Q: An aspartate on a strand of the target meets a tyrosine and arginines from a 79-residue minibinder. The target is the toxin of an addiction system from Gammaproteobacteria.

Target sequence: MSNLSALVGAVLFAWLPEDEHPHQPGPKYRPVLVIDADPEGKRVCLAYGTSQRVDQNGKGEITFRKDEINGLTKDTKFCLGKTKWVPVAPEYLSKTKTAGGLTVLGMTPRNRTDDLVDRLEEVADL

Starting binder: MNLEIYFRILYRRFRRFRRLYRSGEMSAEEALEAMKRVIRRYRALGLEGDPDASVSTPEEAERYMERIKREFEERMARQ

Backbone model:
């Protein structure tokens, strides 16, 4: 990926690490939202996505309906305070874990960008 | 490529550091380092410049960031 910064705002699938093992791929290939990028380090910051309780949005949570992002099959809530930095590598981002490209479902719609930025500010630390 | 989302996230982050500096919650040294980290991320947006060569205070970082913001806005207006 020659320009990882362009992925910020993308919804994709990833083997998102669990808190107990934050430096290895997680056990489920799940929707995530890219909220930051480190092109020099070849890493992206991924926020946890769930199809549960999508009508209940707390601090730092944002829901996209399936009709807002073309590749979503379910309404999906992203918990912007529940994040992991991962290498841009097949074992984290490819369905097969060994080869292949990213599974990008779509970008945050332009009309939702202000809401995303506001929700990210709610969970921002130094 | 559409970098608008990331630019807006980064600019909001910069504004938070500016606010913390002006309120006294961050020292000048802390704010400068945080502001420079944001500016360095803008290199990935295709904006040129070396902040370490031209930026030694939070006030200089603010001027640099406003130049970057203006350049980005000009790119967006050309569409």
């Amino acid at each position: 990926m020659s320009n990882l910064s362009a992925l910020v705002g993308a919804v994709l699938f990833a083997w998102l690490p669990e808190d107990e093992h934050p430096h290895q791929p997680g056990p489920k290939y799940r929707p995530v939202l890219v909220i930051d990028a480190d092109p020099e380090g070849k890493r992206v910051c991924l926020a946890y996505g769930t199809s549960q309780r999508v009508d209940q949005n707390g601090k730092g949570e944002i829901t996209f309906r399936k009709d807002e992002i073309n590749g979503l099959t379910k309404d999906t809530k992203f918990c912007l305070g529940k994040t992991k930095w991962v290498p841009v590598a097949p074992e984290y981002l490819s369905k097969t874990k060994t080869a292949g490209g990213l599974t990008v479902l779509g970008m945050t719609p332009r009309n939702r960008t202000d809401d995303l930025v506001d929700r990210l500010e709610e969970v921002a630390d130094l | 490529m559409n970098l608008e989302i990331y630019f807006r996230i980064l600019y909001r982050r910069f504004r938070r550091f500016r606010r913390l500096y002006r309120s006294g919650e961050m020292s000048a040294e802390e704010a400068l380092e945080a502001m420079k980290r944001v500016i360095r991320r803008y290199r990935a947006l295709g904006l040129e410049g070396d902040p370490d060569a031209s930026v030694s205070t939070p006030e200089e970082a603010e001027r640099y960031m406003e130049r970057i913001k203006r350049e980005f806005e000009e790119r967006m207006a050309r569409q």

How do the two fit together?

A: The structures and binding changes are all computed, not measured. The binder's first helix lies across the site, with Tyr6 and Arg13 reaching that aspartate, Asp36, joined by Arg41 from the second helix. Other binder arginines face the target's acidic Asp114, Asp118 and Glu121.

Q: How does R16N rate as a modification to the binder?

A: Very harmful, by prediction. Arg16, on the first helix, forms a salt bridge with target Glu121 and rests against Ala124. With asparagine, no reliable binding mode emerges, perhaps because it lacks both reach and charge. The starting design remains the running best.

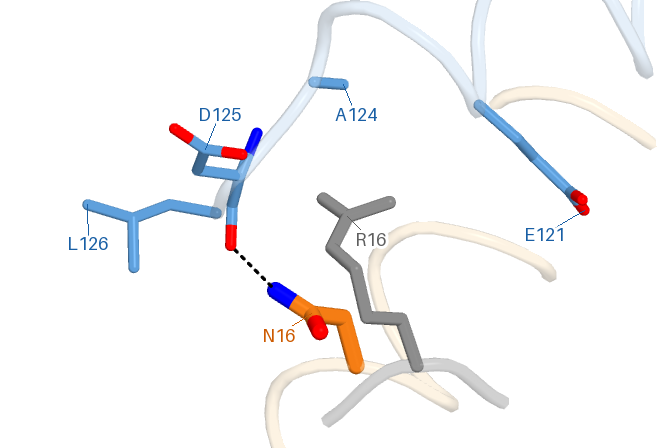
R16N beside target Glu121, Ala124 and Leu126, with the old side chain gray, the new one orange and target residues blue. Each close-up shows one of several predicted models, with close polar atoms joined by dashes; the text counts only contacts that most of the models share.

Q: Is L3F expected to enhance or reduce affinity?

A: It is expected to enhance it, and joins the running best. Leu3, in the binder's opening loop, lies against target Ser5 and Ala6, while phenylalanine only grazes Ser5. The contacts don't explain the gain.

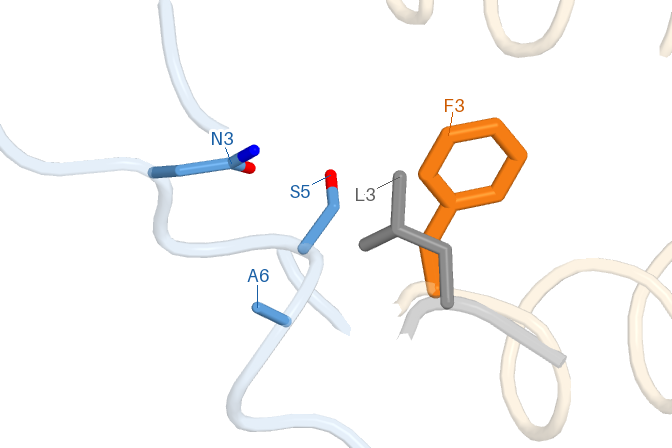
L3F beside target Asn3, Ser5 and Ala6.

Q: Which way does affinity move with R16Q/R41E?

A: Sharply downward, in the prediction. Binder Arg16 pairs with target Glu121 and now hydrogen-bonds to the Leu126 backbone, while binder Arg41 pairs with target Asp36. The variant cannot be placed with confidence. Glutamate could repel Asp36, but the two mutations' effects can't be separated.

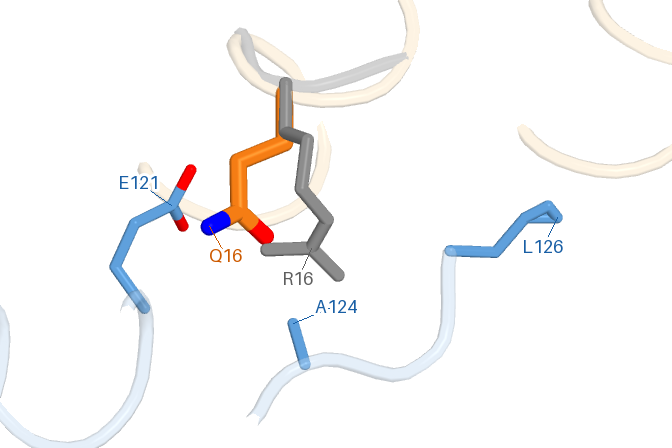
R16Q laid onto the earlier design's pose, near target Glu121, Ala124 and Leu126.

Q: How would you rate M1L/R41A?

A: Neutral, most likely, for predicted binding, so neither is kept. Binder Met1 rests on target Asn3 and Ala6; leucine just brushes Asn3, and binder Phe3 settles against Ala6. Alanine gives up the salt bridge to target Asp36, which suggests that bridge is dispensable in this combination.

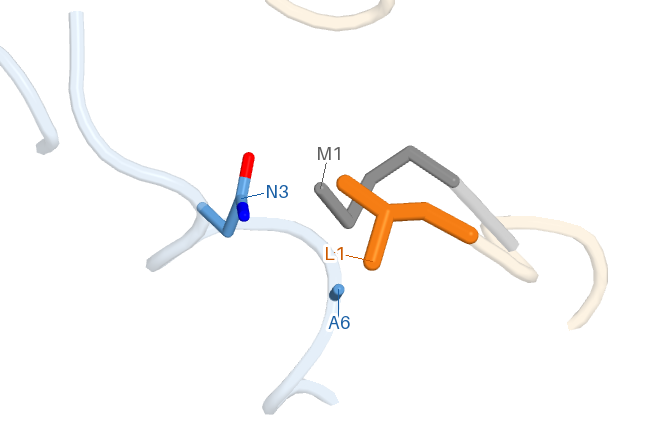
M1L beside target Asn3 and Ala6.

Q: Should R12H/R41E enhance or reduce affinity?

A: It is expected to reduce it greatly. Arg12, on the binder's first helix, lies over target Val117 and Glu121 and forms a salt bridge with Asp118; binder Arg41 pairs with target Asp36. No convincing complex results, plausibly because positive charge is withdrawn from two acidic patches.

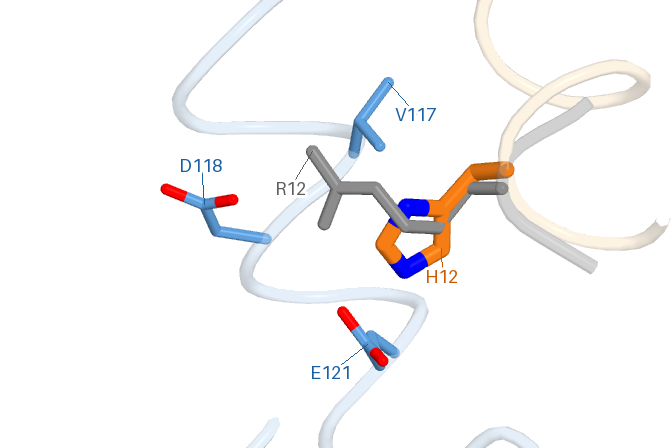
R12H beside target Val117, Asp118 and Glu121.

Q: Where does M26N take affinity?

A: Far downward, as modelled. Met26, in a binder loop, lightly touches target Leu126, and asparagine holds no lasting contact. Binder Tyr6 also loses its packing against target Asp36, and binder Arg16 its hydrogen bond to Leu126. The methionine may help position the binding helix.

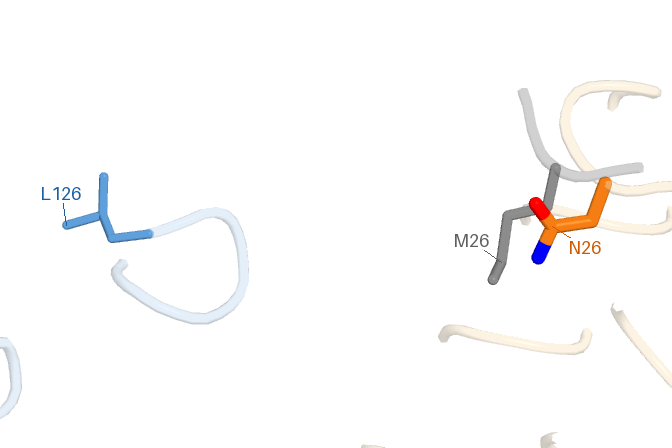
M26N beside target Leu126.

Q: What is the rating for N2Y/R8S?

A: Harmful, the prediction says. Binder Asn2 skims target Ala6, whereas tyrosine leans on Met107. Binder Arg8 by now only brushes target Thr113, Asp114 and Val117, and serine no longer reaches Asp114. Binder Phe3 gains packing with target Asn3 and Ala6, but binder Arg16 loses its backbone hydrogen bond. The added packing apparently doesn't repay the losses.

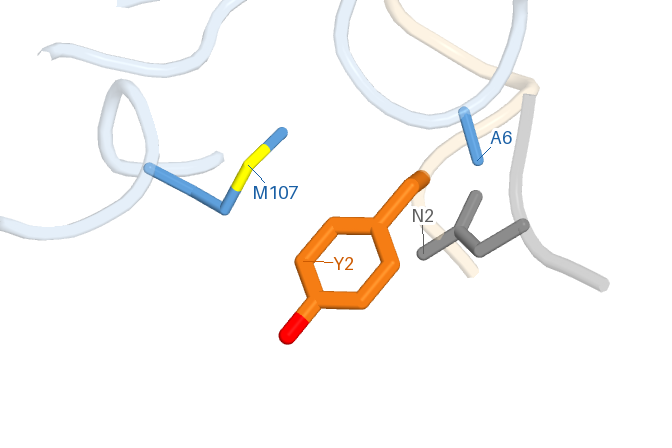
N2Y beside target Ala6 and Met107.

Q: With Phe3 in the binder, is R16N expected to be enhancing or reducing?

A: Expected to be strongly reducing again. Here binder Arg16 lies along target Glu121, Ala124 and Leu126, pairing with the glutamate and bonding to the leucine's backbone. Asparagine, presumably too short to span them, leaves the binder's placement uncertain.

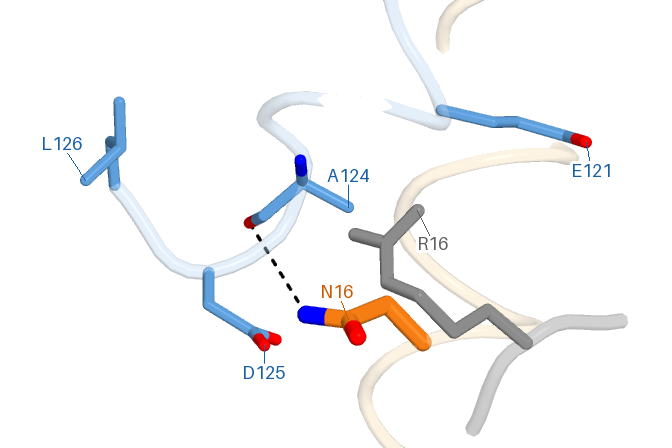
R16N beside target Glu121, Ala124, Asp125 and Leu126.

Q: In which direction does I5Q/Y6M move affinity?

A: Steeply downward, by prediction. On the first helix, Ile5 covers target Gly9 and Thr113. Binder Tyr6 nestles against target Ser5, Val8 and Asp36, hydrogen-bonding to Asp36 and the Ala37 backbone. The variant has no dependable pose; the added polarity, the missing ring and hydroxyl, or both could be responsible.

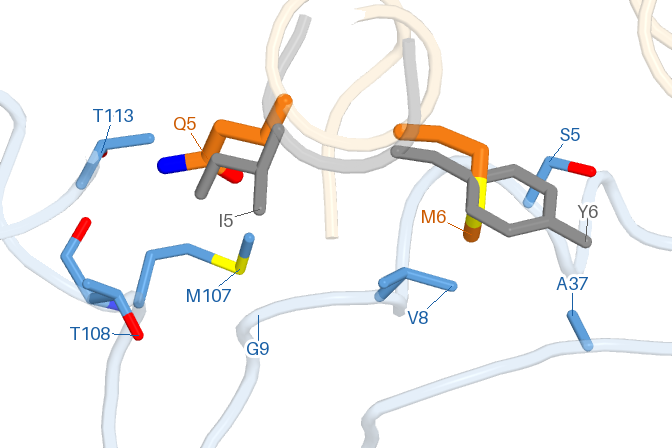
I5Q/Y6M laid onto the earlier design's pose, near target Ser5, Val8, Gly9, Ala37 and Thr113.

Q: How does Y6F/R19S rate?

A: Very harmful to computed binding. Phenylalanine lacks the hydroxyl that binder Tyr6 offers target Asp36 and Ala37, and serine cannot reproduce the salt bridge from binder Arg19, further along that helix, to target Glu121. No clear binding mode remains, and this round isolates neither loss.

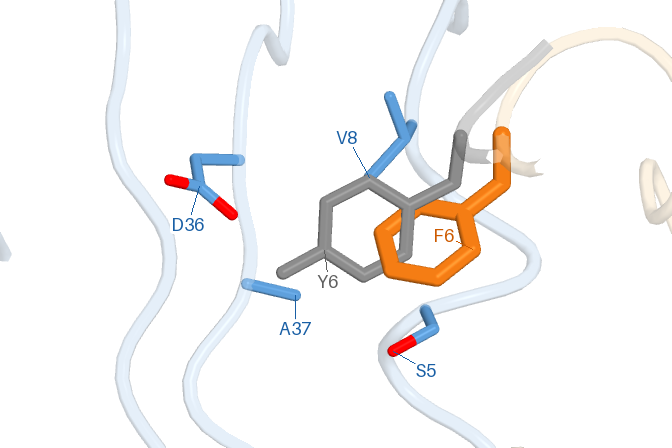
Y6F beside target Ser5, Val8, Asp36 and Ala37.

Q: Is R12Y likely to enhance or reduce affinity?

A: A large reduction is expected. Tyrosine keeps the arginine's packing against target Val117 and Glu121 but loses the salt bridge to Asp118, and binder Tyr6 stops pressing on target Asp36. Bulk alone seems a poor substitute for charge here.

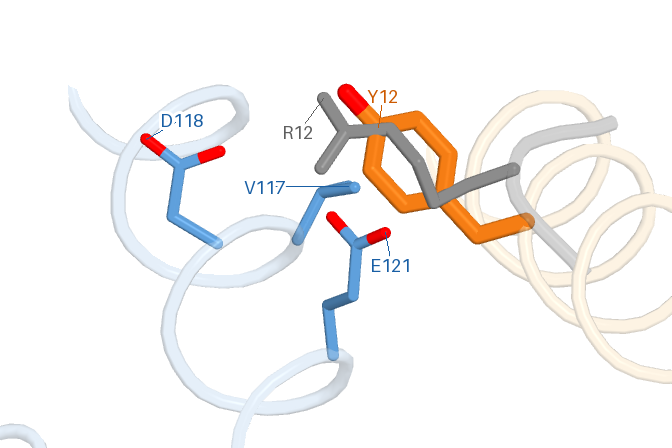
R12Y beside target Val117, Asp118 and Glu121.

Q: Which way does affinity go with M26K?

A: Downward, as predicted. Lysine gives up methionine's light touch on target Leu126, and binder Arg16 loses its hydrogen bond there, although binder Phe3 gains contact with target Asn3 and Ala6. Both polar replacements fare worse, suggesting this loop position prefers a nonpolar side chain.

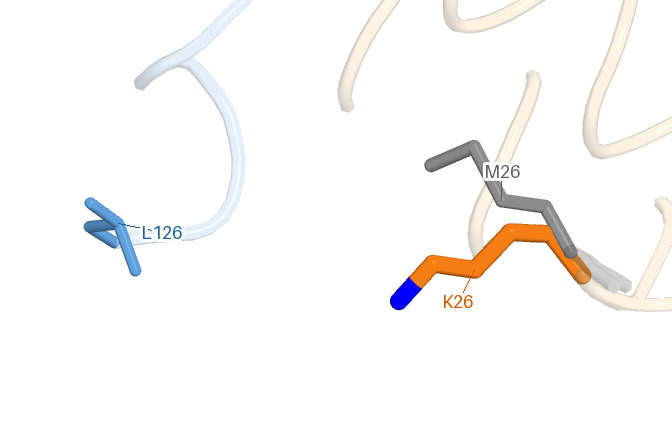
M26K beside target Leu126.

Q: The running best still carries only L3F. How do you rate adding L20A/Y42F?

A: Beneficial, by prediction, and both are carried forward. Leu20, on the first helix, rests against target Leu126, which alanine hardly reaches. Position 42, on the second helix, has no persistent target contact before or after. Binder Phe3 gains packing with target Ala6, so the binder may sit a little differently, but neither mutation can be credited alone.

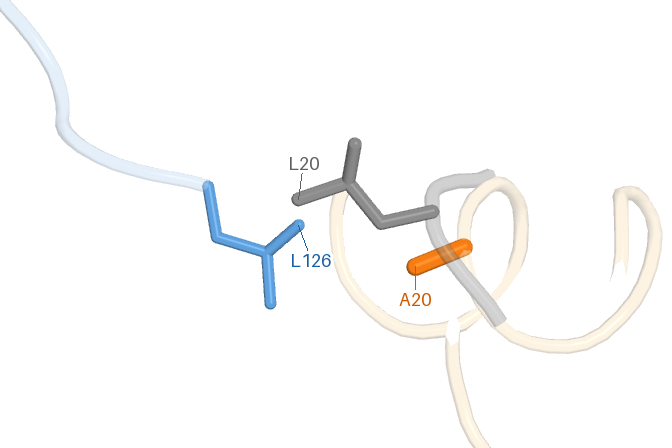
L20A beside target Leu126.

Q: Is F3V expected to raise or lower affinity?

A: Expected to raise it, so valine enters the running best. Both side chains lie against target Ser5 and Ala6. The backbone of binder Ala44 gains a hydrogen bond to Ser5, while binder Ile5 loses its packing with target Thr108. The smaller residue may let the second helix approach.

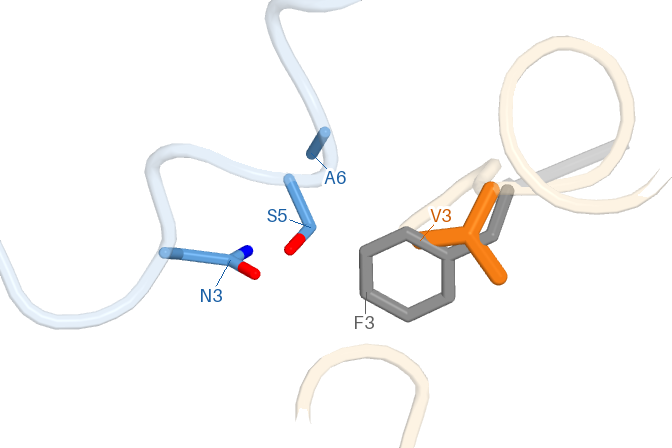
F3V beside target Asn3, Ser5 and Ala6.

Q: Where does affinity move with V3P/Y6F?

A: Far downward, in the model. Proline loses valine's hold on target Ser5 and Ala6. Phenylalanine stays against target Ser5 and Val8 but loses tyrosine's packing and hydrogen bonds at Asp36 and Ala37. Binder Met1 also loses its packing with target Asn3, binder Arg12 its salt bridge to Glu121, and binder Arg16 its hydrogen bond to Leu126. Either a stiffened loop or the absent hydroxyl might unsettle the interface.

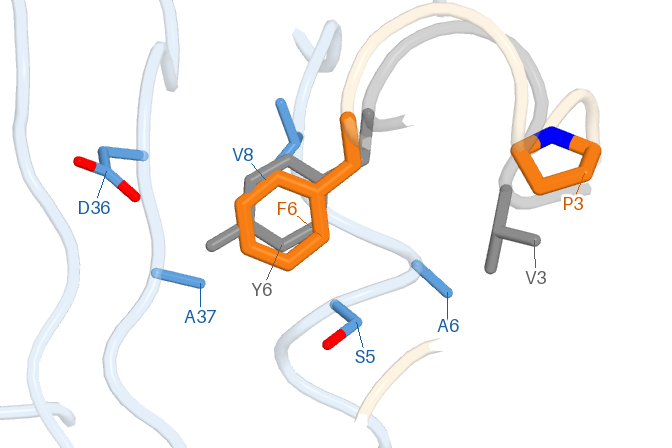
V3P/Y6F beside target Ser5, Ala6, Val8, Asp36 and Ala37.

Q: What rating does I9T/R75M get?

A: Very harmful to predicted binding. Ile9, on the first helix, meets target Leu120, while Arg75, on the third, makes no regular target contact. The variant finds no trustworthy placement. A smaller, polar threonine at a hydrophobic contact is the likelier cause, though it isn't tried alone.

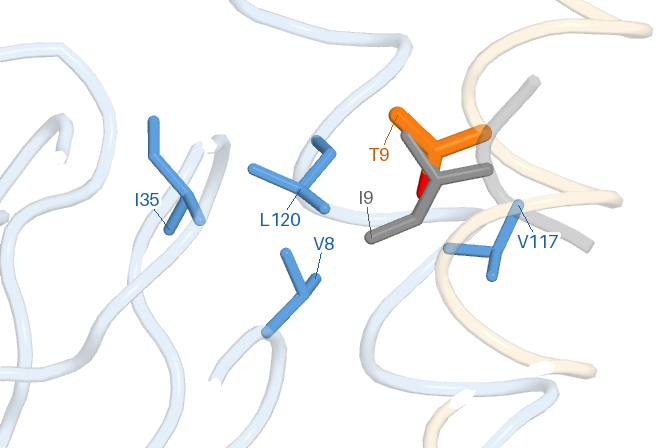
I9T beside target Val8, Ile35, Val117 and Leu120.

Q: Should R16D/R41H be enhancing or reducing?

A: Expected to be severely reducing. Binder Arg16 lies against target Ala124 and Leu126, bonding to the latter's backbone, and binder Arg41 engages target Asp36 and the Ala37 backbone. The variant's pose is unresolved. Aspartate brings negative charge near an acidic surface, a plausible penalty, though histidine may contribute.

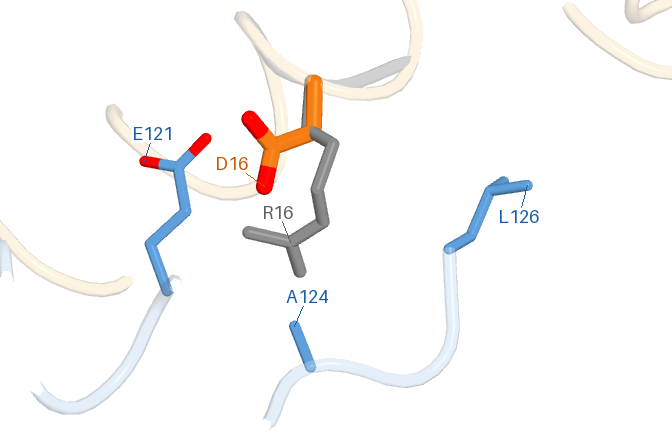
R16D laid onto the earlier design's pose, near target Glu121, Ala124 and Leu126.

Q: Which design is best overall?

A: The one carrying L3V/L20A/Y42F relative to the start. It is predicted to bind far better, with a confidently modelled interface.

Its sequence: MNVEIYFRILYRRFRRFRRAYRSGEMSAEEALEAMKRVIRRFRALGLEGDPDASVSTPEEAERYMERIKREFEERMARQ

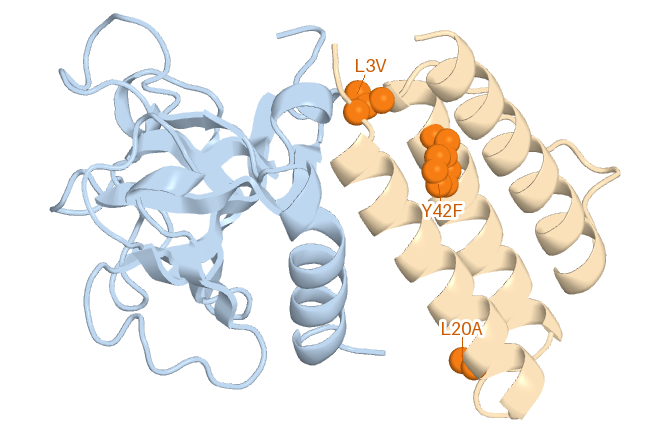
The whole final complex, target pale blue and binder pale orange, with the side chains changed by L3V/L20A/Y42F as orange spheres.

Q: What does this target want from a binder?

A: The predictions favor a helix combining nonpolar packing with long, positive side chains. Binder Ile5 covers target Gly9 and Thr113, binder Ile9 meets Leu120, and binder Tyr6 supplies a ring and hydroxyl at target Asp36 and Ala37, though these three are only mutated alongside other positions. Binder arginines at 8, 12, 13, 19 and 41 pair with the target's acids, binder Arg16 reaches the Leu126 backbone, and binder Glu4 pairs with target Arg110. Single mutations support Arg12 and Arg16 most directly, while Arg41 appears more negotiable.

At the binder's edges, they favor valine at 3, methionine at 26, and Ala20 together with Phe42. They disfavor polar residues at 26, loss of arginine at 12 or 16, and combinations that remove the Tyr6 hydroxyl, make Ile5 or Ile9 polar, or point acidic side chains at the target's acidic patches.